Refining a minibinder against a Psychroflexus torquis phosphatase

The starting design is an 84-residue minibinder that lays its second strand alongside a strand of the target, a protein-tyrosine phosphatase of the PTPc superfamily from Psychroflexus torquis.

Target sequence: MQLFEVSKINNCRIYISSCPEVSENGSIKLPKFNDLEIVLISLLENREAKFLKLEDESEEAKKVYSEFIHFPIPDMGIPVYKDFVTFIDLMFFKTQHSKKIIIHCKHGIGRSGLIALGLMVKDGSDLIESIKKISKIRGYDIPQSRSQRKLLSYYATNRNKT

Starting design: MLLKEYKLENPSFSELMEIFMKVLKEEFGIDLYKDPGMFLILNFGSEKKSIKVYKKKKKNPRKSIAEGFYDSKKKILKIEKLEK

Structure prediction before any mutation:
């Protein structure tokens, strides 16, 4: 995993990352930290996880991290809006009690950036400034798709209207 | 009751989470938004979607204390308290 710290919310460091590497013997390589309170999030679809030999990622993550969450998002795509809001609210709550949240897809750019930007906006950051920050840190334009940008713009405008 | 069942037609992530959280709180006395000592495994990437809750006691807890499983073929969500 190549980790990029993109924000700090409460006392929780937020990372976007490429997916875990798998060794030639099939071992899933997860970075180890001294902290016990680490949330690993996979945004891979089931077919991607199978192709990448990551079907057992949850069992391996359980050994080294405090939480594992699989929330599949189509590549270059978005979740249903209500699911996005529910997921961001859950992850934002976890920033209060976790030391790290590590968000990965395949490359740690588009889908990972979408969720990270959602968290930054929930925390009160300006969307445009957050996009500039995350894109500079990662070295790629984030969000990667028009649908992802539209979702984030809509979220930034409407997240307080419930 | 240690087991709850719900017939659900193609529920979203938010629908499953809402039901699971409500059952945990009202029937099992577990509030995931107020009890930070709980560890979650969420798996929404399979035909059988699952939510597993563990007491946060060790890096590798062996048994969940509550589980929710949604079977997309049967259209049934089952929620079960496992710790006695």

Binder Leu40, Leu42 and Phe44 form backbone hydrogen bonds with target Phe68 and His70, while the binder's first helix and Tyr33 meet a target helix. All structures and outcomes here are computed, by comparing predicted interfaces, and none is measured. Each variant makes replacements in the parent, the best binder so far.

Problem: Loop residue Ser12 grazes target Asp83. Does S12H improve binding?

Solution: No, predicted binding is neither better nor worse. Histidine only brushes target Val80 and Asp83, apparently too lightly to matter.

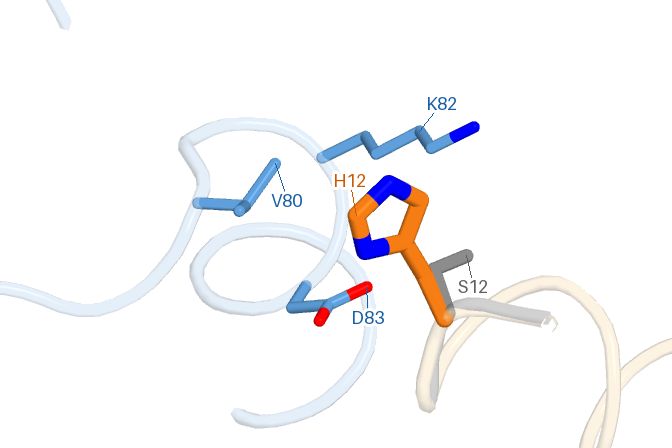
S12H near target Val80, Lys82 and Asp83, with the old side chain gray, the new one orange and target residues blue. Here and below, any dashes link polar atoms that lie close in one sampled model; only those that persist from model to model count as bonds in the text.

Problem: Loop residue Pro36 rests on target His97, Leu42 packs against target Ile69, and Glu47 has no lasting contact. What happens with P36A/L42F/E47K?

Solution: Binding probably deteriorates. Phe42 keeps leucine's contacts and Lys47 finds no partner, but Ala36 lets go of target His97. Losing proline's packing and rigidity may contribute, though no replacement is isolated.

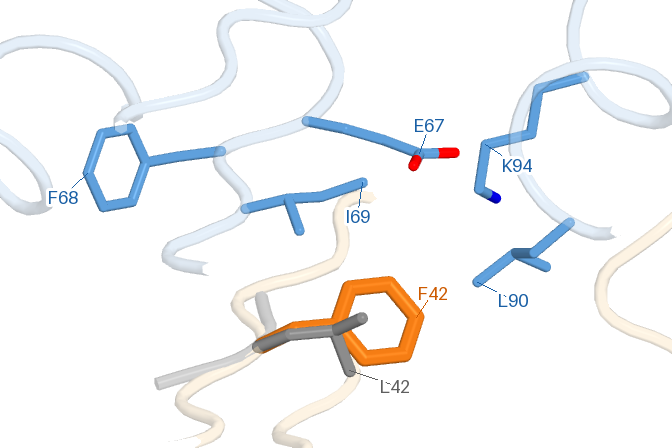
L42F beside target Glu67, Phe68, Ile69, Leu90 and Lys94.

Problem: Loop residue Ser46 lightly touches target Asn46. What's the likely effect of S46E?

Solution: Likely no real change. The glutamate lands near the similarly charged target Glu45, and binder Gly45 loses its bond to target Asn46, without evident cost.

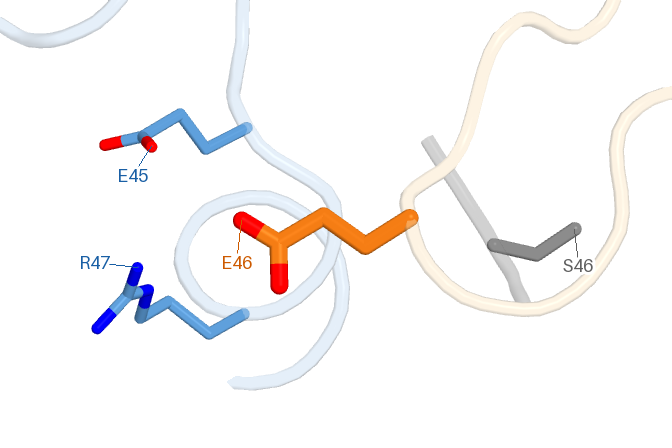
S46E near target Glu45 and Arg47, with the old binder overlaid on the new pose.

Problem: Gly37, in the loop before the second strand, has no stable target contact. Does G37N make a better binder?

Solution: Yes, in the prediction, and it becomes the parent. Asn37 makes no lasting contact either, but binder Leu40 gains a backbone bond to target Glu67 and packs against target Leu90 and Lys94. Although binder Gly45 and Pro61 lose hydrogen bonds, replacing flexible glycine may settle the strand.

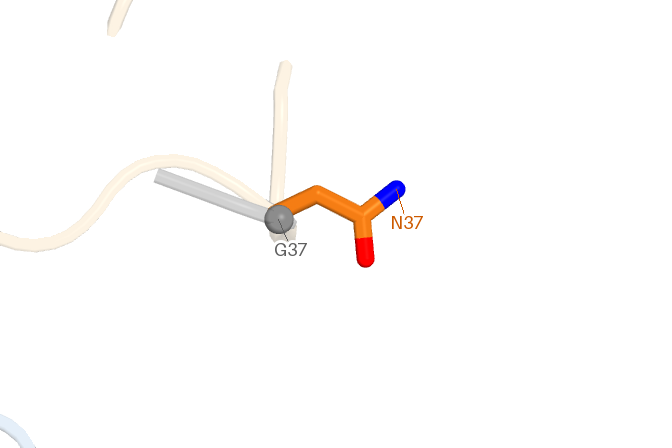
G37N, with no target residue close enough to draw.

Problem: Tyr33 lies against target Leu90 and Phe93, Leu42 against target Ile69, and loop residue Asn60 skims target Lys62 and Lys63. Is Y33W/L42F/N60D an improvement?

Solution: No, a large predicted regression. The bigger rings keep their partners, but Asp60 loses touch, binder Leu40 unpairs from target Phe68, and binder Lys56 loses its salt bridge to target Glu37. Added bulk may disturb the strand. Both L42F variants fare worse, though neither tests it alone.

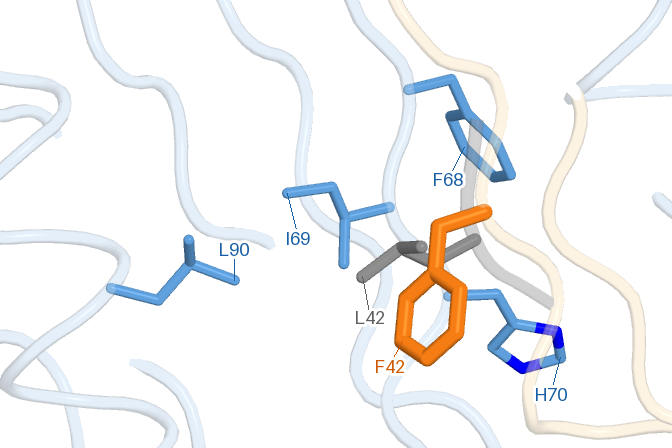
L42F beside target Phe68, Ile69, His70 and Leu90.

Problem: Ser12 grazes target Asp83, Phe13 on the first helix nestles among target Phe71, Asp83, Thr86 and Phe87, and strand residue Phe39 covers target Ser66 and Glu67. What happens with S12A/F13Q/F39M?

Solution: Binding probably deteriorates sharply. Ala12 and Met39 keep their contacts, but Gln13 retains only target Phe71, and binder Leu40 loses its packing. Putting a polar group into a largely hydrophobic pocket is the likeliest cause.

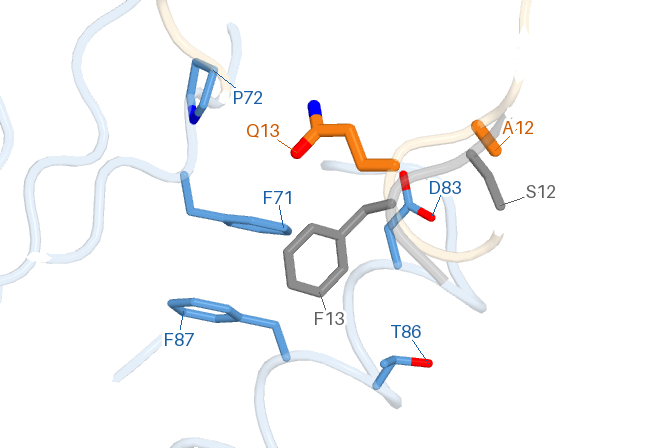
F13Q and S12A near target Phe71, Pro72, Asp83, Thr86 and Phe87.

Problem: Ser12 still sits at the fringe of target Asp83. What's the likely effect of S12N?

Solution: Likely no real change. Asparagine packs more closely against target Asp83, but extra contact at this edge seems worth little.

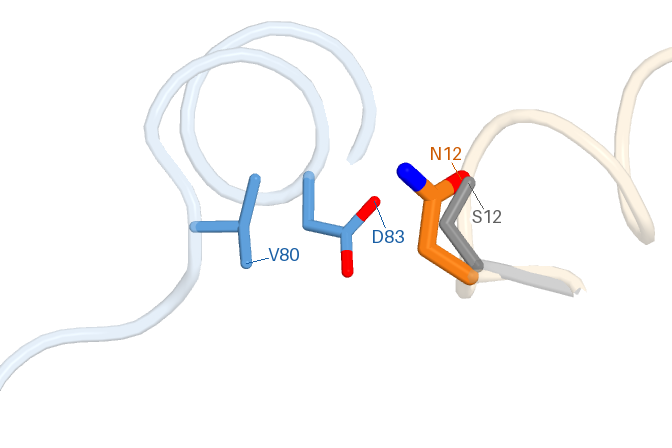
S12N beside target Val80 and Asp83.

Problem: Leu40 bonds to target Glu67 and Phe68 and packs against target Leu90 and Lys94. Loop residues Lys59 and Asn60 touch target Leu36 and, faintly, Lys62 and Lys63. Does L40A/K59D/N60D make a better binder?

Solution: No, a far worse one is predicted. Ala40 keeps only glancing contacts, and both aspartates disengage. Alanine is plausibly too small to anchor the strand, though the loop replacements may share the blame.

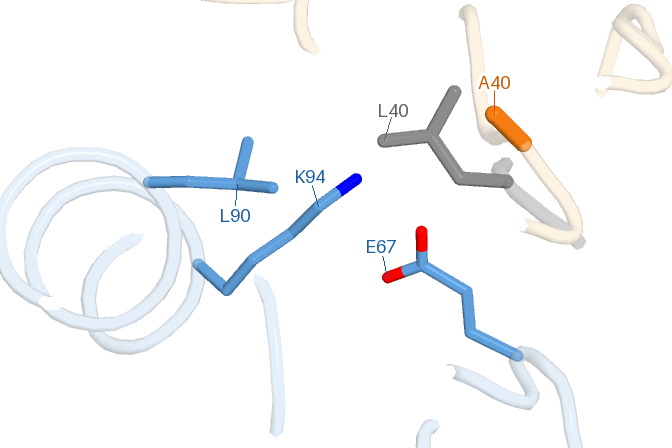
L40A near target Glu67, Leu90 and Lys94.

Problem: Glu18, on the first helix, forms a salt bridge with target Lys82. Does E18F improve binding?

Solution: No, the model indicates a regression. Phenylalanine finds no lasting contact, so the charge pair appears to be surrendered for nothing.

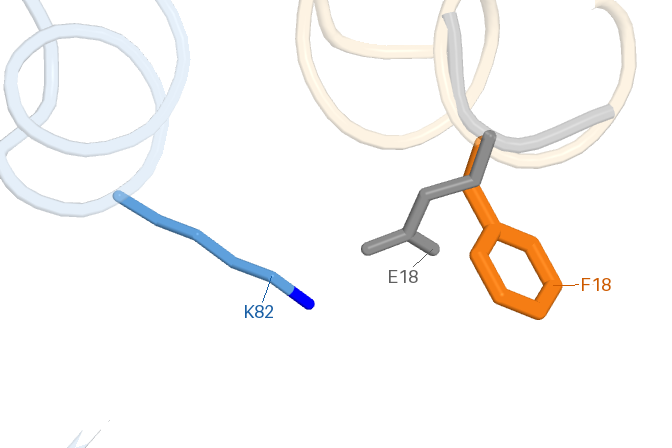
E18F near target Lys82.

Problem: Ser46 remains in light contact with target Asn46. What happens with S46D?

Solution: Binding probably improves, and this becomes the parent. Asp46 packs against and hydrogen-bonds to target Asn46. Binder Phe44 trades its backbone pairing with target His70 for a bond to that asparagine, and binder Asn43 bonds to target Ser58. Aspartate seems to place its carboxylate where the longer glutamate does not.

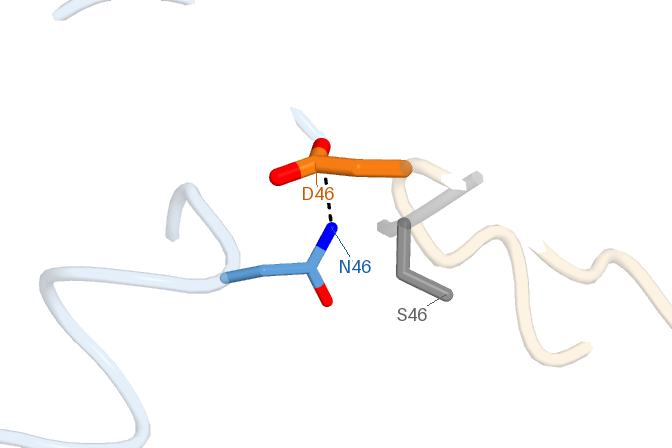
S46D beside target Asn46.

Problem: Met21, on the first helix, just reaches target Leu90. What's the likely effect of M21L?

Solution: Likely no real change. Leucine loses the contact, which suggests it contributes little.

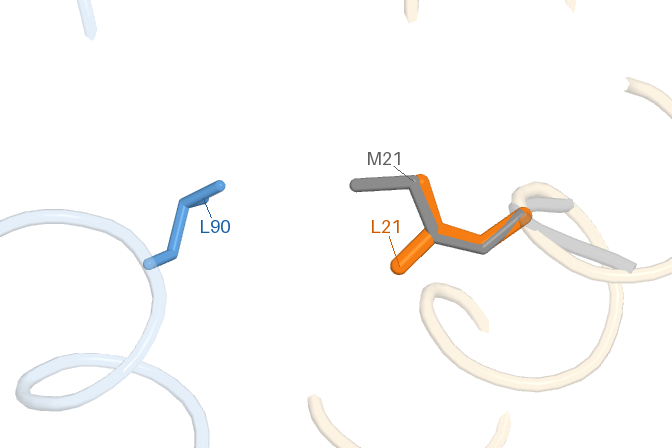
M21L near target Leu90.

Problem: Met21 skims target Leu90, Met38 on the second strand brushes target Glu67 and Lys94, and Lys55 on the third has no lasting contact. Does M21H/M38I/K55R make a better binder?

Solution: Yes, by prediction, and all three are carried forward. Ile38 makes a backbone bond to target Lys94, His21 and Arg55 stay clear, and binder Tyr33 swaps target Phe93 for Asp89. Isoleucine's preference for strands may help, but the credit cannot be divided.

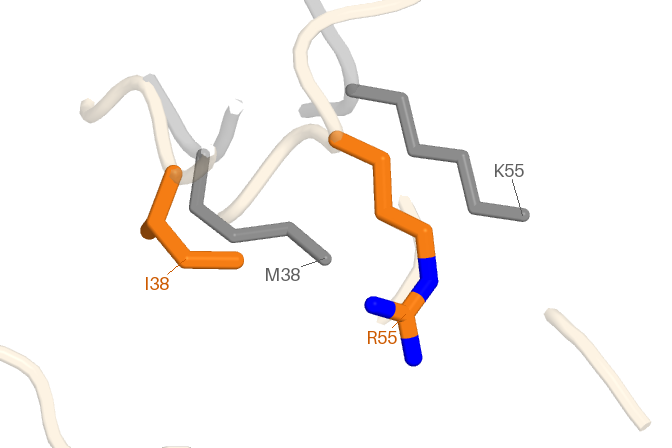
M38I and K55R, with no target residue close enough to draw.

Problem: Leu40 pairs with target Phe68 and packs against target Leu90 and Lys94. Is L40F an improvement?

Solution: No, a predicted regression. The ring keeps that packing and reaches target Ile69, but the pairing with Phe68 disappears, as does binder Phe44's remaining bond to target His70. The extra bulk may pry the strands apart.

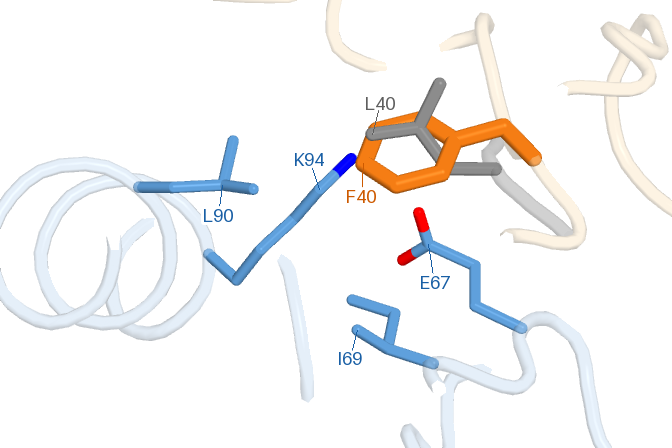
L40F beside target Glu67, Ile69, Leu90 and Lys94.

Problem: Met17, on the first helix, rests against target Thr86. What happens with M17R?

Solution: Binding probably deteriorates severely. The model cannot place this variant reliably, so its contacts are unknown. A charge may be hard to accommodate between the helices.

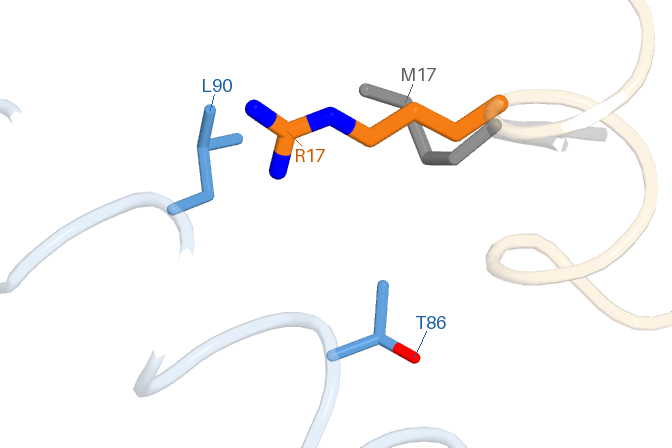
M17R near target Thr86 and Leu90, with the variant overlaid on the earlier design's pose.

Problem: Ser12 now hydrogen-bonds to target Asp83, Phe13 fills its pocket, and loop residue Arg62 grazes target Lys62. What's the likely effect of S12A/F13E/R62K?

Solution: Likely a large loss. Ala12 drops the hydrogen bond, while the new lysine behaves like the arginine. Glu13 abandons target Phe71, Thr86 and Phe87 and sits by the negative Asp83. Lost packing and repulsion probably dominate, though both Phe13 variants also carry S12A.

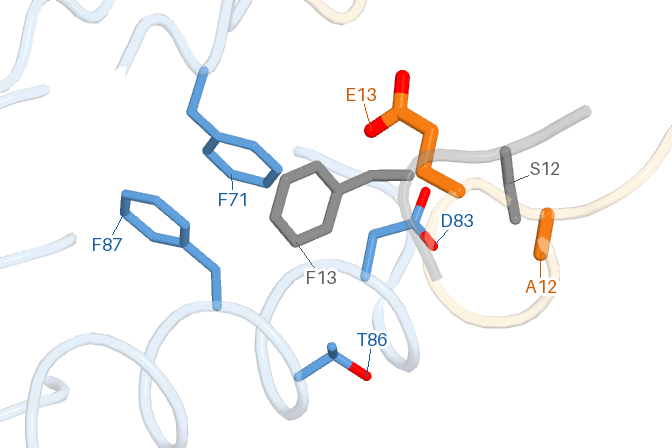
F13E and S12A near target Phe71, Asp83, Thr86 and Phe87.

Problem: Loop residue Ser64 has no lasting target contact. Does S64A make a better binder?

Solution: No, it is predicted to be no different. Alanine likewise stays off the target.

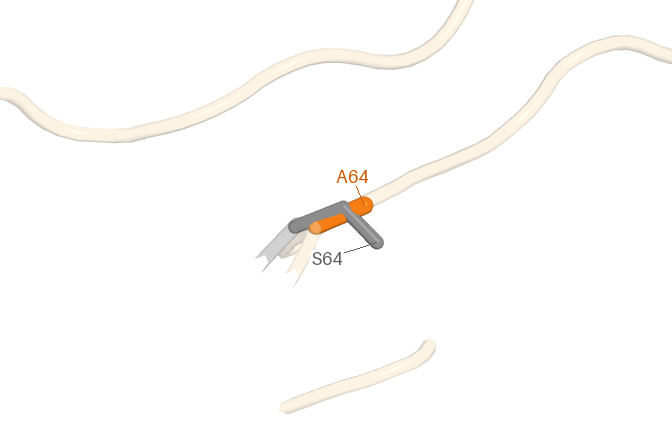
S64A, with no target residue close enough to draw.

Problem: Loop residues Lys34 and Asp35 brush target Phe93, while Phe44 packs against target Pro72 and bonds through its backbone to target Asn46 and His70. Does K34V/D35T/F44P improve binding?

Solution: No, a steep regression is predicted. Val34 grazes target His97, Thr35 disengages, and Pro44 keeps only the packing. The binder shifts, pulling Phe13 from its pocket. Proline lacks a backbone amide hydrogen and is the likeliest disruptor, although it is not isolated.

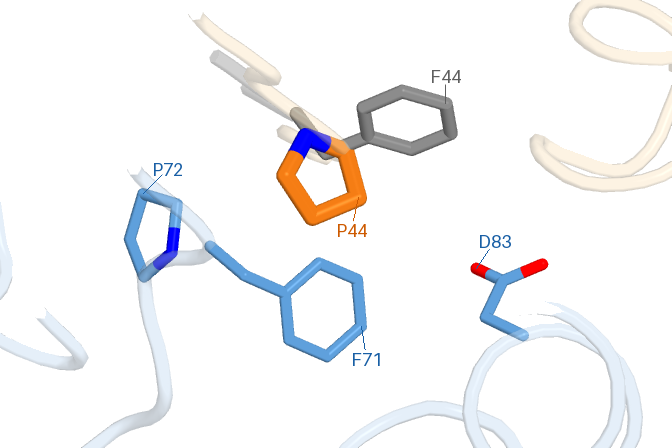
F44P near target Phe71, Pro72 and Asp83, with the old binder overlaid on the new pose.

Problem: Phe69, on the fourth strand, has no stable target contact. What happens with F69I?

Solution: Binding probably stays level. Isoleucine also stays off the target. Binder Leu40 gains packing with target Ile69 and binder Lys56 loses packing with target Glu37, to no net effect.

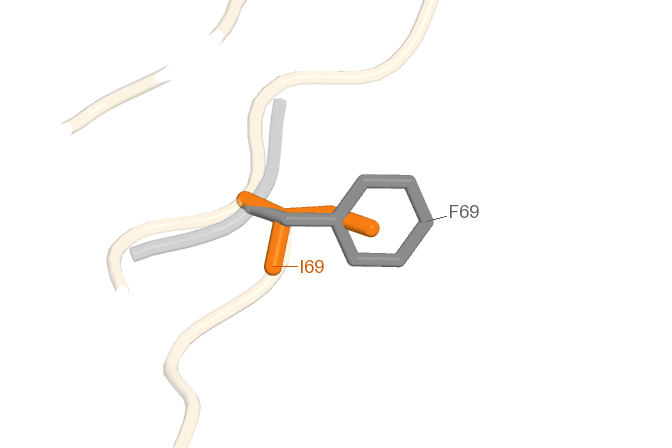
F69I, with no target residue close enough to draw.

The best design carries M21H/G37N/M38I/S46D/K55R. It is predicted to bind far better than the start, with a confidently modelled interface.

Final design: MLLKEYKLENPSFSELMEIFHKVLKEEFGIDLYKDPNIFLILNFGDEKKSIKVYRKKKKNPRKSIAEGFYDSKKKILKIEKLEK

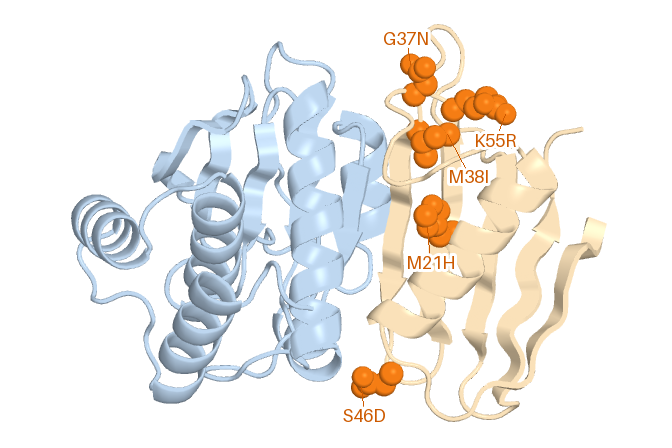
The final complex, with the target pale blue, the binder pale orange and side chains that differ from the start as orange spheres.

The predictions favor a binder whose strand, from Ile38 to Phe44, bonds along target Glu67 to His70, with leucines at 40 and 42 and asparagine in place of glycine just before it. They favor an aromatic Phe13 against target Phe71, Thr86 and Phe87, and a hydrophobic Met17 against Thr86. Around this core, binder Ser12 and Ser14 bond to target Asp83, Tyr33 and Pro36 rest on the target helix, and a short acidic side chain at 46 meets target Asn46. Acidic Glu18 and basic Lys56 appear worth keeping for target Lys82 and Glu37.

The models discourage polar or charged residues at binder position 13, arginine at 17, much smaller or bulkier residues at 40, and proline in the pairing strand, though several of these lessons rest on combined replacements. Binder positions 12, 21, 64 and 69 tolerate the single replacements tried, without predicted gain.